Target, the small ribosomal subunit protein bS6 from Chloroflexota: MLIKYEIVCIVSGEFSEKEVKDVESNLVTTLSSNDAQSPLTKIWGKRTLAYPINKNDEGYYIQANFEMSQDKIKNVDEALRFDQKIIRYLIVKDDLFGRVPVKRKKKEAAVES

Starting design, an 80-residue minibinder: GENLEYPKMPRIMTRKEVREFAKENAKTLLEAAKKYEEGKLSKEQKEFLADMQIANFMKNGLVDSFEELKKLGEEFLKEQ

A model of the two together, with the target as the first chain:
């Protein structure tokens, strides 16, 4: 039985773009190792943090959306918890029934490249 | 047991639970944000603020960081 999940990770704003991509790649590998289906990852760019985390005033947000068996998500949680490059993360489990999708903000409305 | 004044956010939640956590703790968020601006935060408040940042991002899909956190708190104060 596959459950839809979303993960957001915050990594240090002091990381180079290559280091951020390495964290994203490691996340993808972790998801694939746990049989994630339809994984999609996105780096949201460097953002000012509302509150500094571990003395970081800026951070990158890395987002992943995927489907996974409920009994395997704990392996992902453990991997994220022990990843020293990830300063904060949250795993969101989408309800299969009775849910209205969270209103999405359009990227072109909120982000100017 | 530990009976903490500040809520601890689970690392795995449903989307509804994230939304409810943010709503139920909006006043606590605003108070912690004000104390942060005053340079007077406890360890528990620092962890709470960090959790609220990522929860807000997941709720809205994009975060204008500190301002967005304060807006959530202010919106709930206006409901009085």
């Amino acid at each position: 039985m596959l459950i839809k999940y979303e993960i957001v990770c915050i990594v240090s704003g002091e990381f180079s773009e290559k280091e951020v991509k390495d964290v994203e790649s490691n996340l993808v590998t972790t998801l694939s190792s746990n049989d994630a289906q339809s994984p999609l990852t996105k780096i949201w760019g460097k953002r000012t943090l509302a509150y500094p985390i571990n003395k970081n005033d800026e951070g990158y947000y890395i987002q992943a959306n995927f489907e996974m068996s409920q009994d395997k998500i704990k392996n992902v949680d453990e991997a994220l918890r022990f990843d020293q490059k990830i300063i904060r993360y949250l795993i969101v489990k989408d309800d299969l029934f009775g849910r209205v999708p969270v209103k999405r903000k359009k990227k072109e409305a909120a982000v100017e490249s | 047991g530990e009976n903490l004044e500040y809520p601890k956010m689970p690392r795995i939640m449903t989307r509804k639970e994230v939304r409810e956590f943010a709503k139920e703790n909006a006043k606590t968020l605003l108070e912690a944000a004000k104390k942060y601006e005053e340079g007077k935060l406890s360890k528990e408040q620092k962890e709470f603020l960090a959790d609220m940042q990522i929860a807000n991002f997941m709720k809205n899909g994009l975060v204008d960081s500190f301002e967005e956190l304060k807006k959530l708190g202010e919106e709930f104060l206006k409901e009085q």

The site centers on the target's strands, where hydrophobic Val8, Ile10, Leu90 and Val92 lie alongside charged Glu6 and Arg88. The binder's second helix covers this surface and meets the target loop carrying Ala50 and Tyr51, while a short binder strand pairs with the backbone of target Ile91 and Lys93.

All structures and effects on binding here are computed, not measured. Each mutant edits the binder and is compared with the reference, the best design so far.

What happens with M58F and K59F, in the second helix?

Prediction: The pair is computed to be favorable and enters the reference. Binder Phe58 keeps methionine's contacts with target Glu6, Val8, Leu90 and Val92, perhaps filling that patch better. Binder Phe59 grazes target Val102 and Lys103, whereas lysine had no steady partner. Either edit could be responsible.

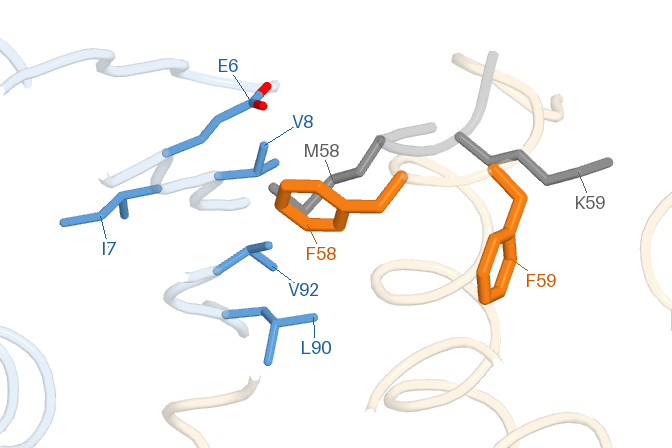
M58F and K59F with target Val8, Leu90 and Val92, showing old side chains in gray, new ones in orange and target residues in blue. The close-ups each come from a single predicted structure, whose polar contacts are dashed; some don't hold up in repeat predictions, and the text doesn't count them.

How does R15N, in the first helix, fare with F58V?

Prediction: Both are predicted to be tolerated, without gain, so the reference stays. Binder Asn15 gives up a salt bridge to target Glu6 but hydrogen-bonds to the target backbone at Lys93 and Asp95. That may compensate for binder Val58, which reaches only target Val92.

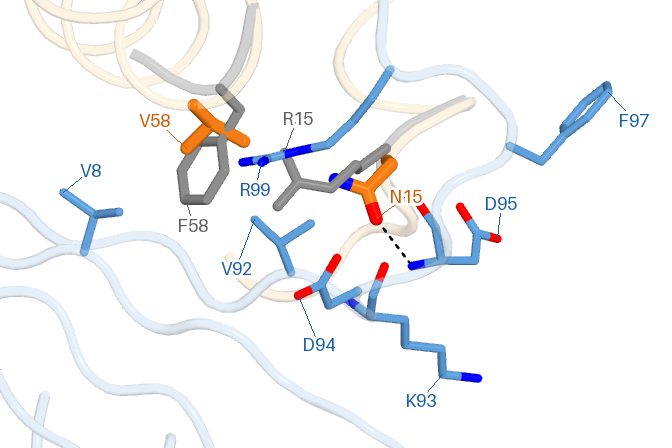
R15N and F58V with target Val92, Lys93 and Asp95.

What about the loop edit R11M with L49W in the second helix?

Prediction: This mutant is predicted to bind far more weakly and is dropped. Binder Met11 loses arginine's hydrogen bond to the backbone of target Tyr89, while binder Trp49 rests against target Tyr51 as leucine did. The lost bond or added bulk may matter, but neither clearly explains so large a change.

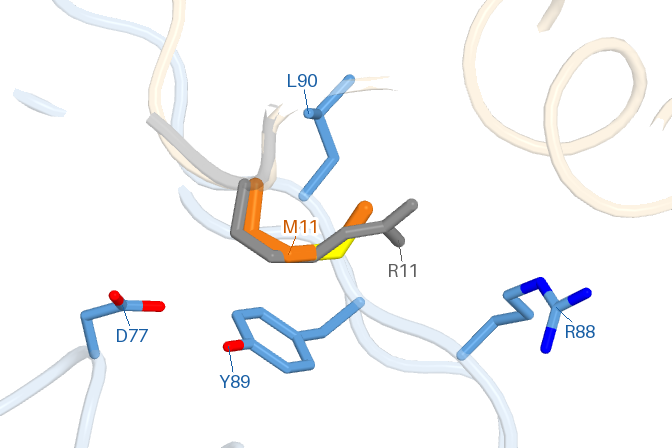
R11M with target Arg88 and Tyr89.

What does L62P do in the loop after the second helix?

Prediction: It is predicted to stabilize the complex and joins the reference. Binder Pro62 still meets target Trp44 and Arg47, though not Tyr61, and neighboring binder Val63 gains a backbone hydrogen bond with target Ala50. Proline's rigidity may hold the loop in a shape suited to that pairing.

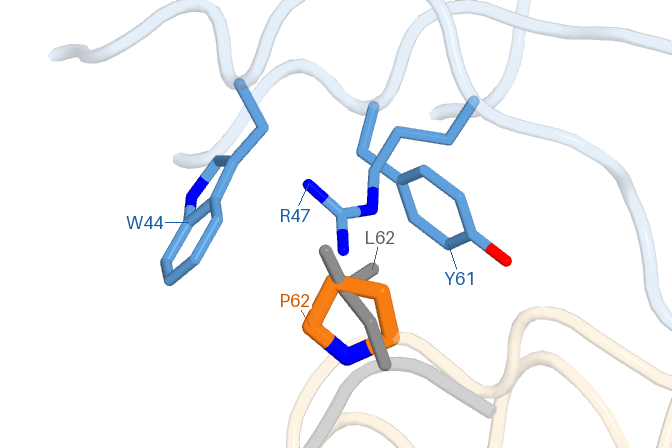
L62P with target Trp44, Arg47 and Tyr61.

How does the second helix take I54M and F57V?

Prediction: The effect is computed to be neutral, leaving the reference in place. Binder Met54 covers the same strand residues as isoleucine. Binder Val57 retains target Val8 and Trp44 but loses Tyr61 and Gln63. Staying hydrophobic may be enough in this combination.

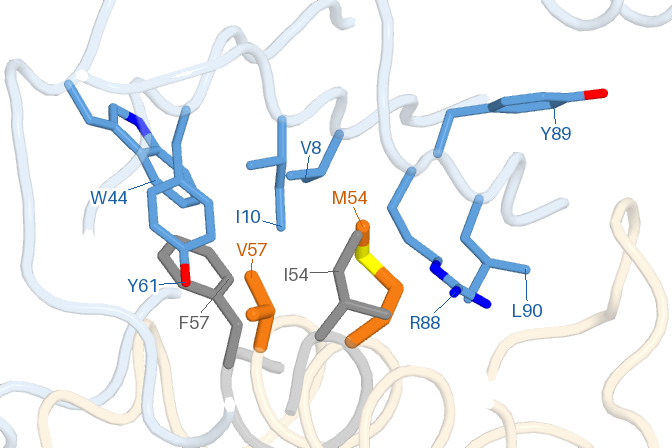
I54M and F57V with target Val8, Ile10 and Trp44.

And I54R with F58W?

Prediction: These are predicted to be severely damaging and are discarded. Binder Arg54 abandons target Val8, Ile10 and Leu90 and puts a positive charge beside target Arg88. Binder Trp58 also loses target Val8 and Leu90. Charge repulsion and poorer hydrophobic packing probably both contribute.

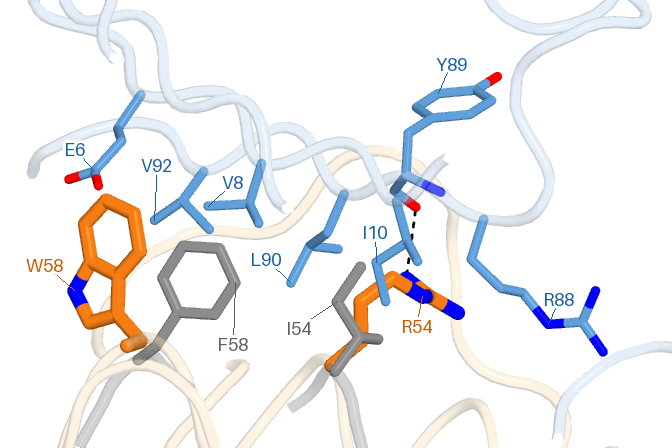
I54R and F58W with target Val8, Arg88 and Leu90.

What follows from K16Y and Y36E, in the first helix?

Prediction: Binding is expected to stay about the same, and neither edit is kept. Binder Lys16 only brushed target Asp95, and its replacement finds no lasting partner. Binder Glu36 still lies against target Tyr51, so little changes at the interface.

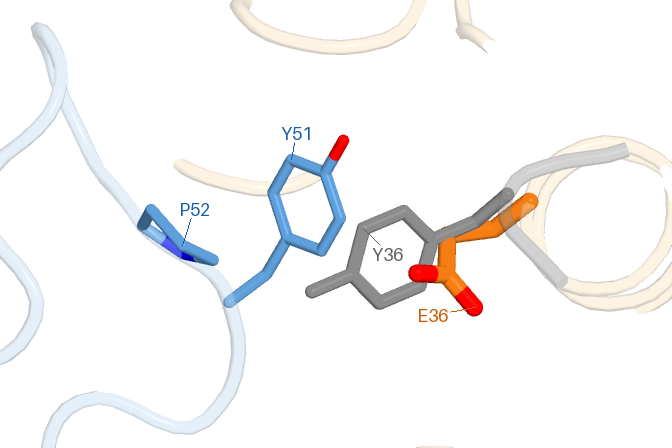
Y36E with target Tyr51 and Pro52.

What if R11W accompanies the strand edit M13F?

Prediction: The pair is expected to hurt greatly, and the reference stands. Binder Trp11 turns to target Lys74 and Asp77, losing hydrogen bonds to target Tyr89 and Ile91. Binder Phe13 keeps its backbone pairing but loses target Leu90. The binder shifts position, suggesting these rings together fit the strand edge poorly.

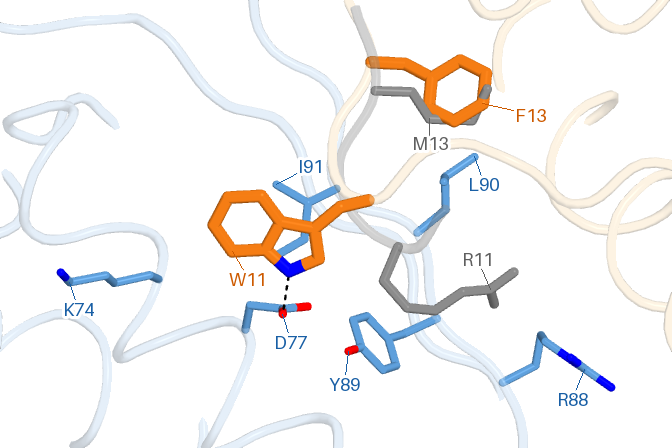
R11W and M13F with target Lys74, Asp77 and Leu90.

How do L49A and Q53R affect the second helix?

Prediction: They are computed to be unfavorable and are left behind. Binder Ala49 still touches target Tyr51. Binder Arg53 hydrogen-bonds to target Tyr61 but forfeits glutamine's bonds to the backbone of target Ala50 and Tyr51. Binder Val63 also releases that loop, so a looser hold there is a likely cause.

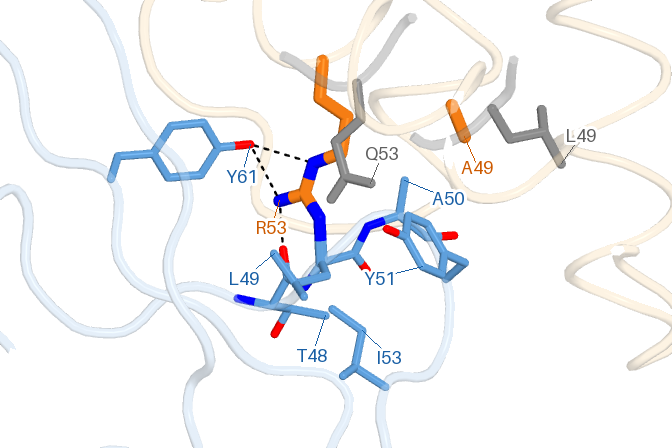
Q53R and L49A with target Ala50, Tyr51 and Tyr61.

What about Q53M with F57R?

Prediction: The mutant is predicted to bind more weakly and is set aside. Binder Met53 sits against the target loop without glutamine's hydrogen bonds. Binder Arg57 keeps only target Val8, losing Trp44, Tyr61 and Gln63; a charge may suit this largely nonpolar patch poorly.

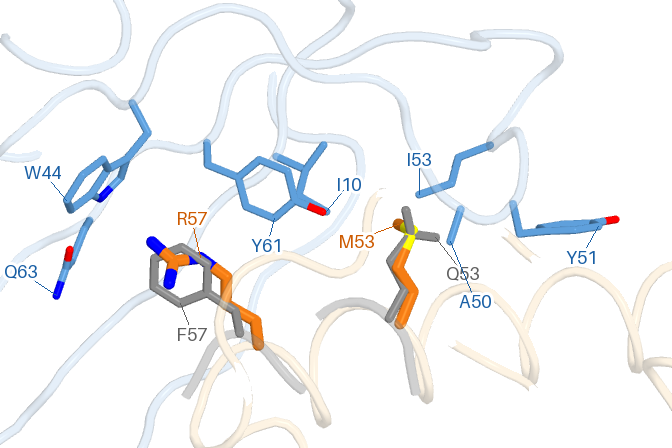
Q53M and F57R with target Trp44, Ala50 and Tyr61.

What comes of E24R in the first helix and N60I in the second?

Prediction: Together they are predicted to be advantageous, giving a new reference. Binder position 24 has no steady target contact before or after. Binder Ile60 skims target Arg104 and Lys106, where asparagine had no regular partner. Such faint contacts do not explain the gain.

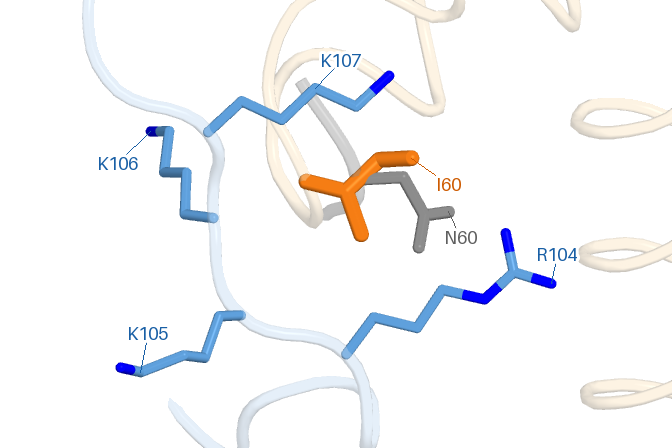
N60I with target Arg104 and Lys106.

And T28S in the first helix with F66L in the third?

Prediction: This pair is expected to help and is carried forward. Binder position 28 stays off the interface, and binder Leu66, like phenylalanine, only grazes target Ala50. Elsewhere, binder Tyr36 gains contact with target Pro52, and binder Ile60 with target Arg104, so the benefit may be indirect.

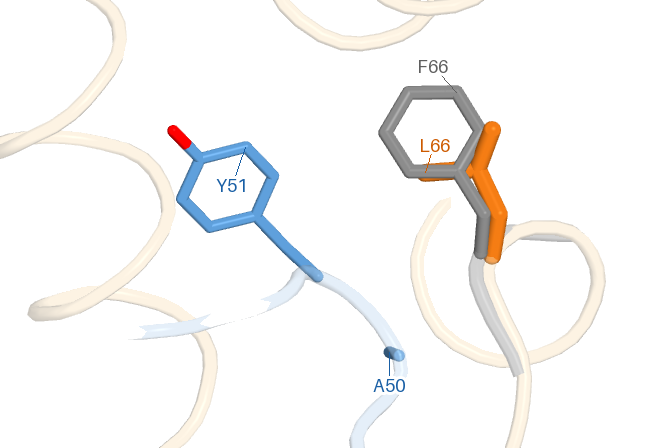
F66L with target Ala50 and Tyr51.

How does V18A, in the first helix, combine with F57L?

Prediction: The edits are predicted to destabilize the complex greatly and are rejected. Binder Ala18 loses light contact with target Leu90 and Val92, while binder Leu57 loses only target Gln63. Since valine at 57 was tolerated alongside I54M, disturbed packing around binder position 18 is plausible, though unproven.

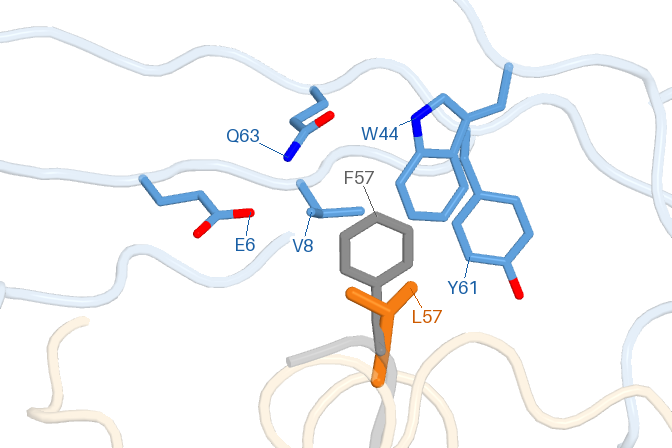
F57L with target Trp44, Tyr61 and Gln63.

What does I60R do alone?

Prediction: Computed binding is essentially unchanged, and the reference keeps isoleucine. Binder Arg60 loses the contact with target Arg104 and a backbone hydrogen bond with target Lys107, suggesting that these interactions contribute little.

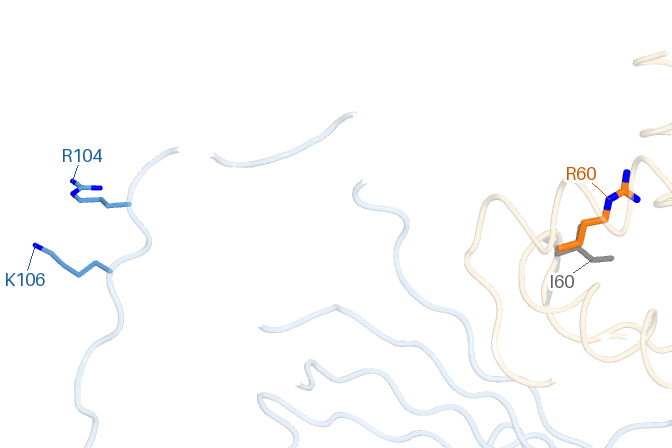
I60R with target Arg104 and Lys106.

What about R11H with L66M?

Prediction: The pair is predicted to be tolerated but offers no advantage, so it is not adopted. Binder His11 hydrogen-bonds to target Tyr89 and preserves the backbone pairing with target Ile91, possibly standing in for arginine. Binder Met66 now reaches target Tyr51.

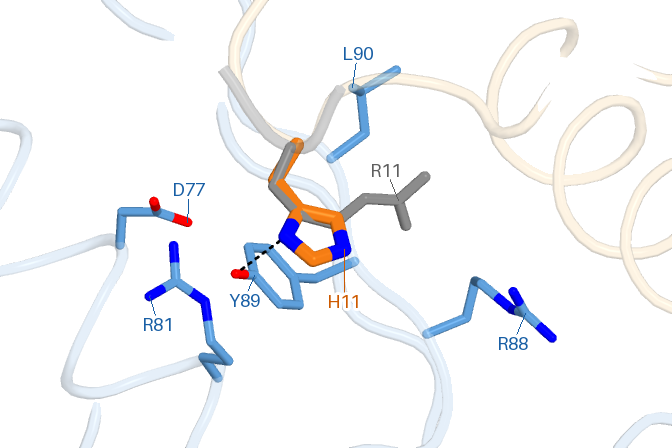
R11H with target Arg88 and Tyr89.

How does Q53Y fare by itself?

Prediction: It is computed to be unfavorable, so glutamine stays. Binder Tyr53 adds contacts with target Ile10, Ile53 and Tyr61 but loses the hydrogen bonds to the backbone of target Ala50 and Tyr51. Arginine and methionine lost them too, which suggests they matter more than extra packing.

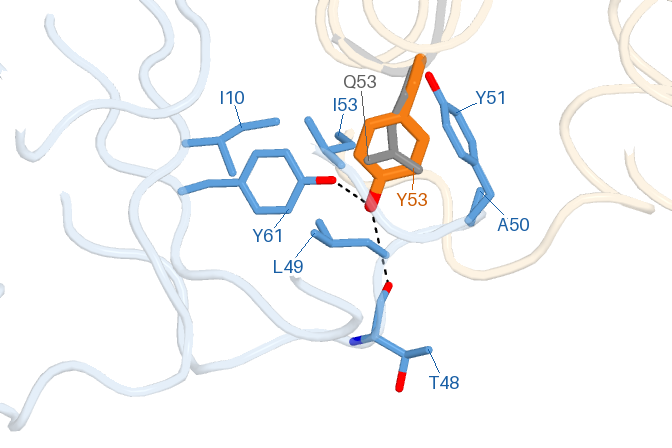
Q53Y with target Ala50, Tyr51 and Tyr61.

What happens with the loop edit P10V plus R15H?

Prediction: These are expected to hurt and are not retained. Binder Val10 brushes target Leu90 as proline did. Binder His15 loses salt bridges to target Glu6 and Asp94. That may be the cost, although asparagine was tolerated there in an earlier pair, and removing proline could also loosen the loop.

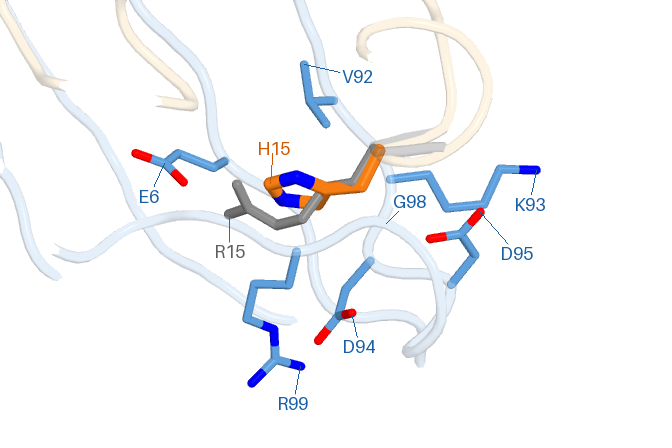
R15H with target Glu6, Val92 and Asp94.

The best design carries E24R, T28S, M58F, K59F, N60I, L62P and F66L. It is predicted to bind far more tightly than the start, with a confidently modelled interface.

Final sequence: GENLEYPKMPRIMTRKEVREFAKRNAKSLLEAAKKYEEGKLSKEQKEFLADMQIANFFFIGPVDSLEELKKLGEEFLKEQ

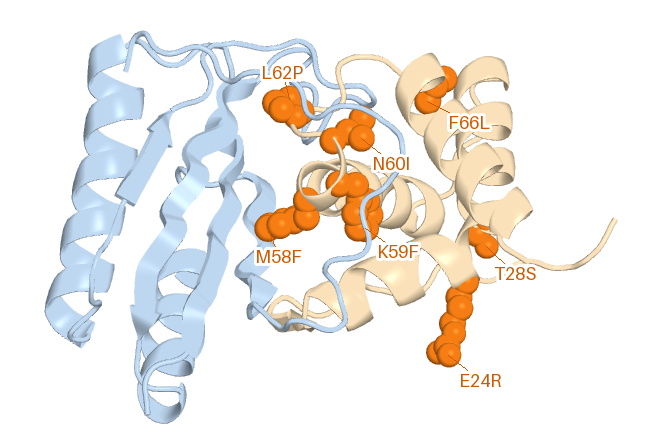
The final complex, with the target pale blue, the binder pale orange and side chains that differ from the start as orange spheres.

For this target, the predictions favor hydrophobic side chains at binder positions 54, 57 and 58, covering target Val8, Ile10, Trp44 and Leu90, with some latitude in size. Around that core, they favor binder Gln53 for bonding to the target loop's backbone, and proline at binder position 62.

Along the strand edge, they favor intact backbone pairing, with a hydrogen-bonding arginine or histidine at binder position 11. The best design also matches charges: binder Arg15 faces target Glu6 and Asp94, and binder Glu47 and Asp51 face target Arg88.

The clearest thing to avoid is replacing binder Gln53. On the evidence of paired edits only, the predictions also discourage arginine at binder position 54 or 57, large aromatics at 11 and 13, and the combinations R11M with L49W and V18A with F57L.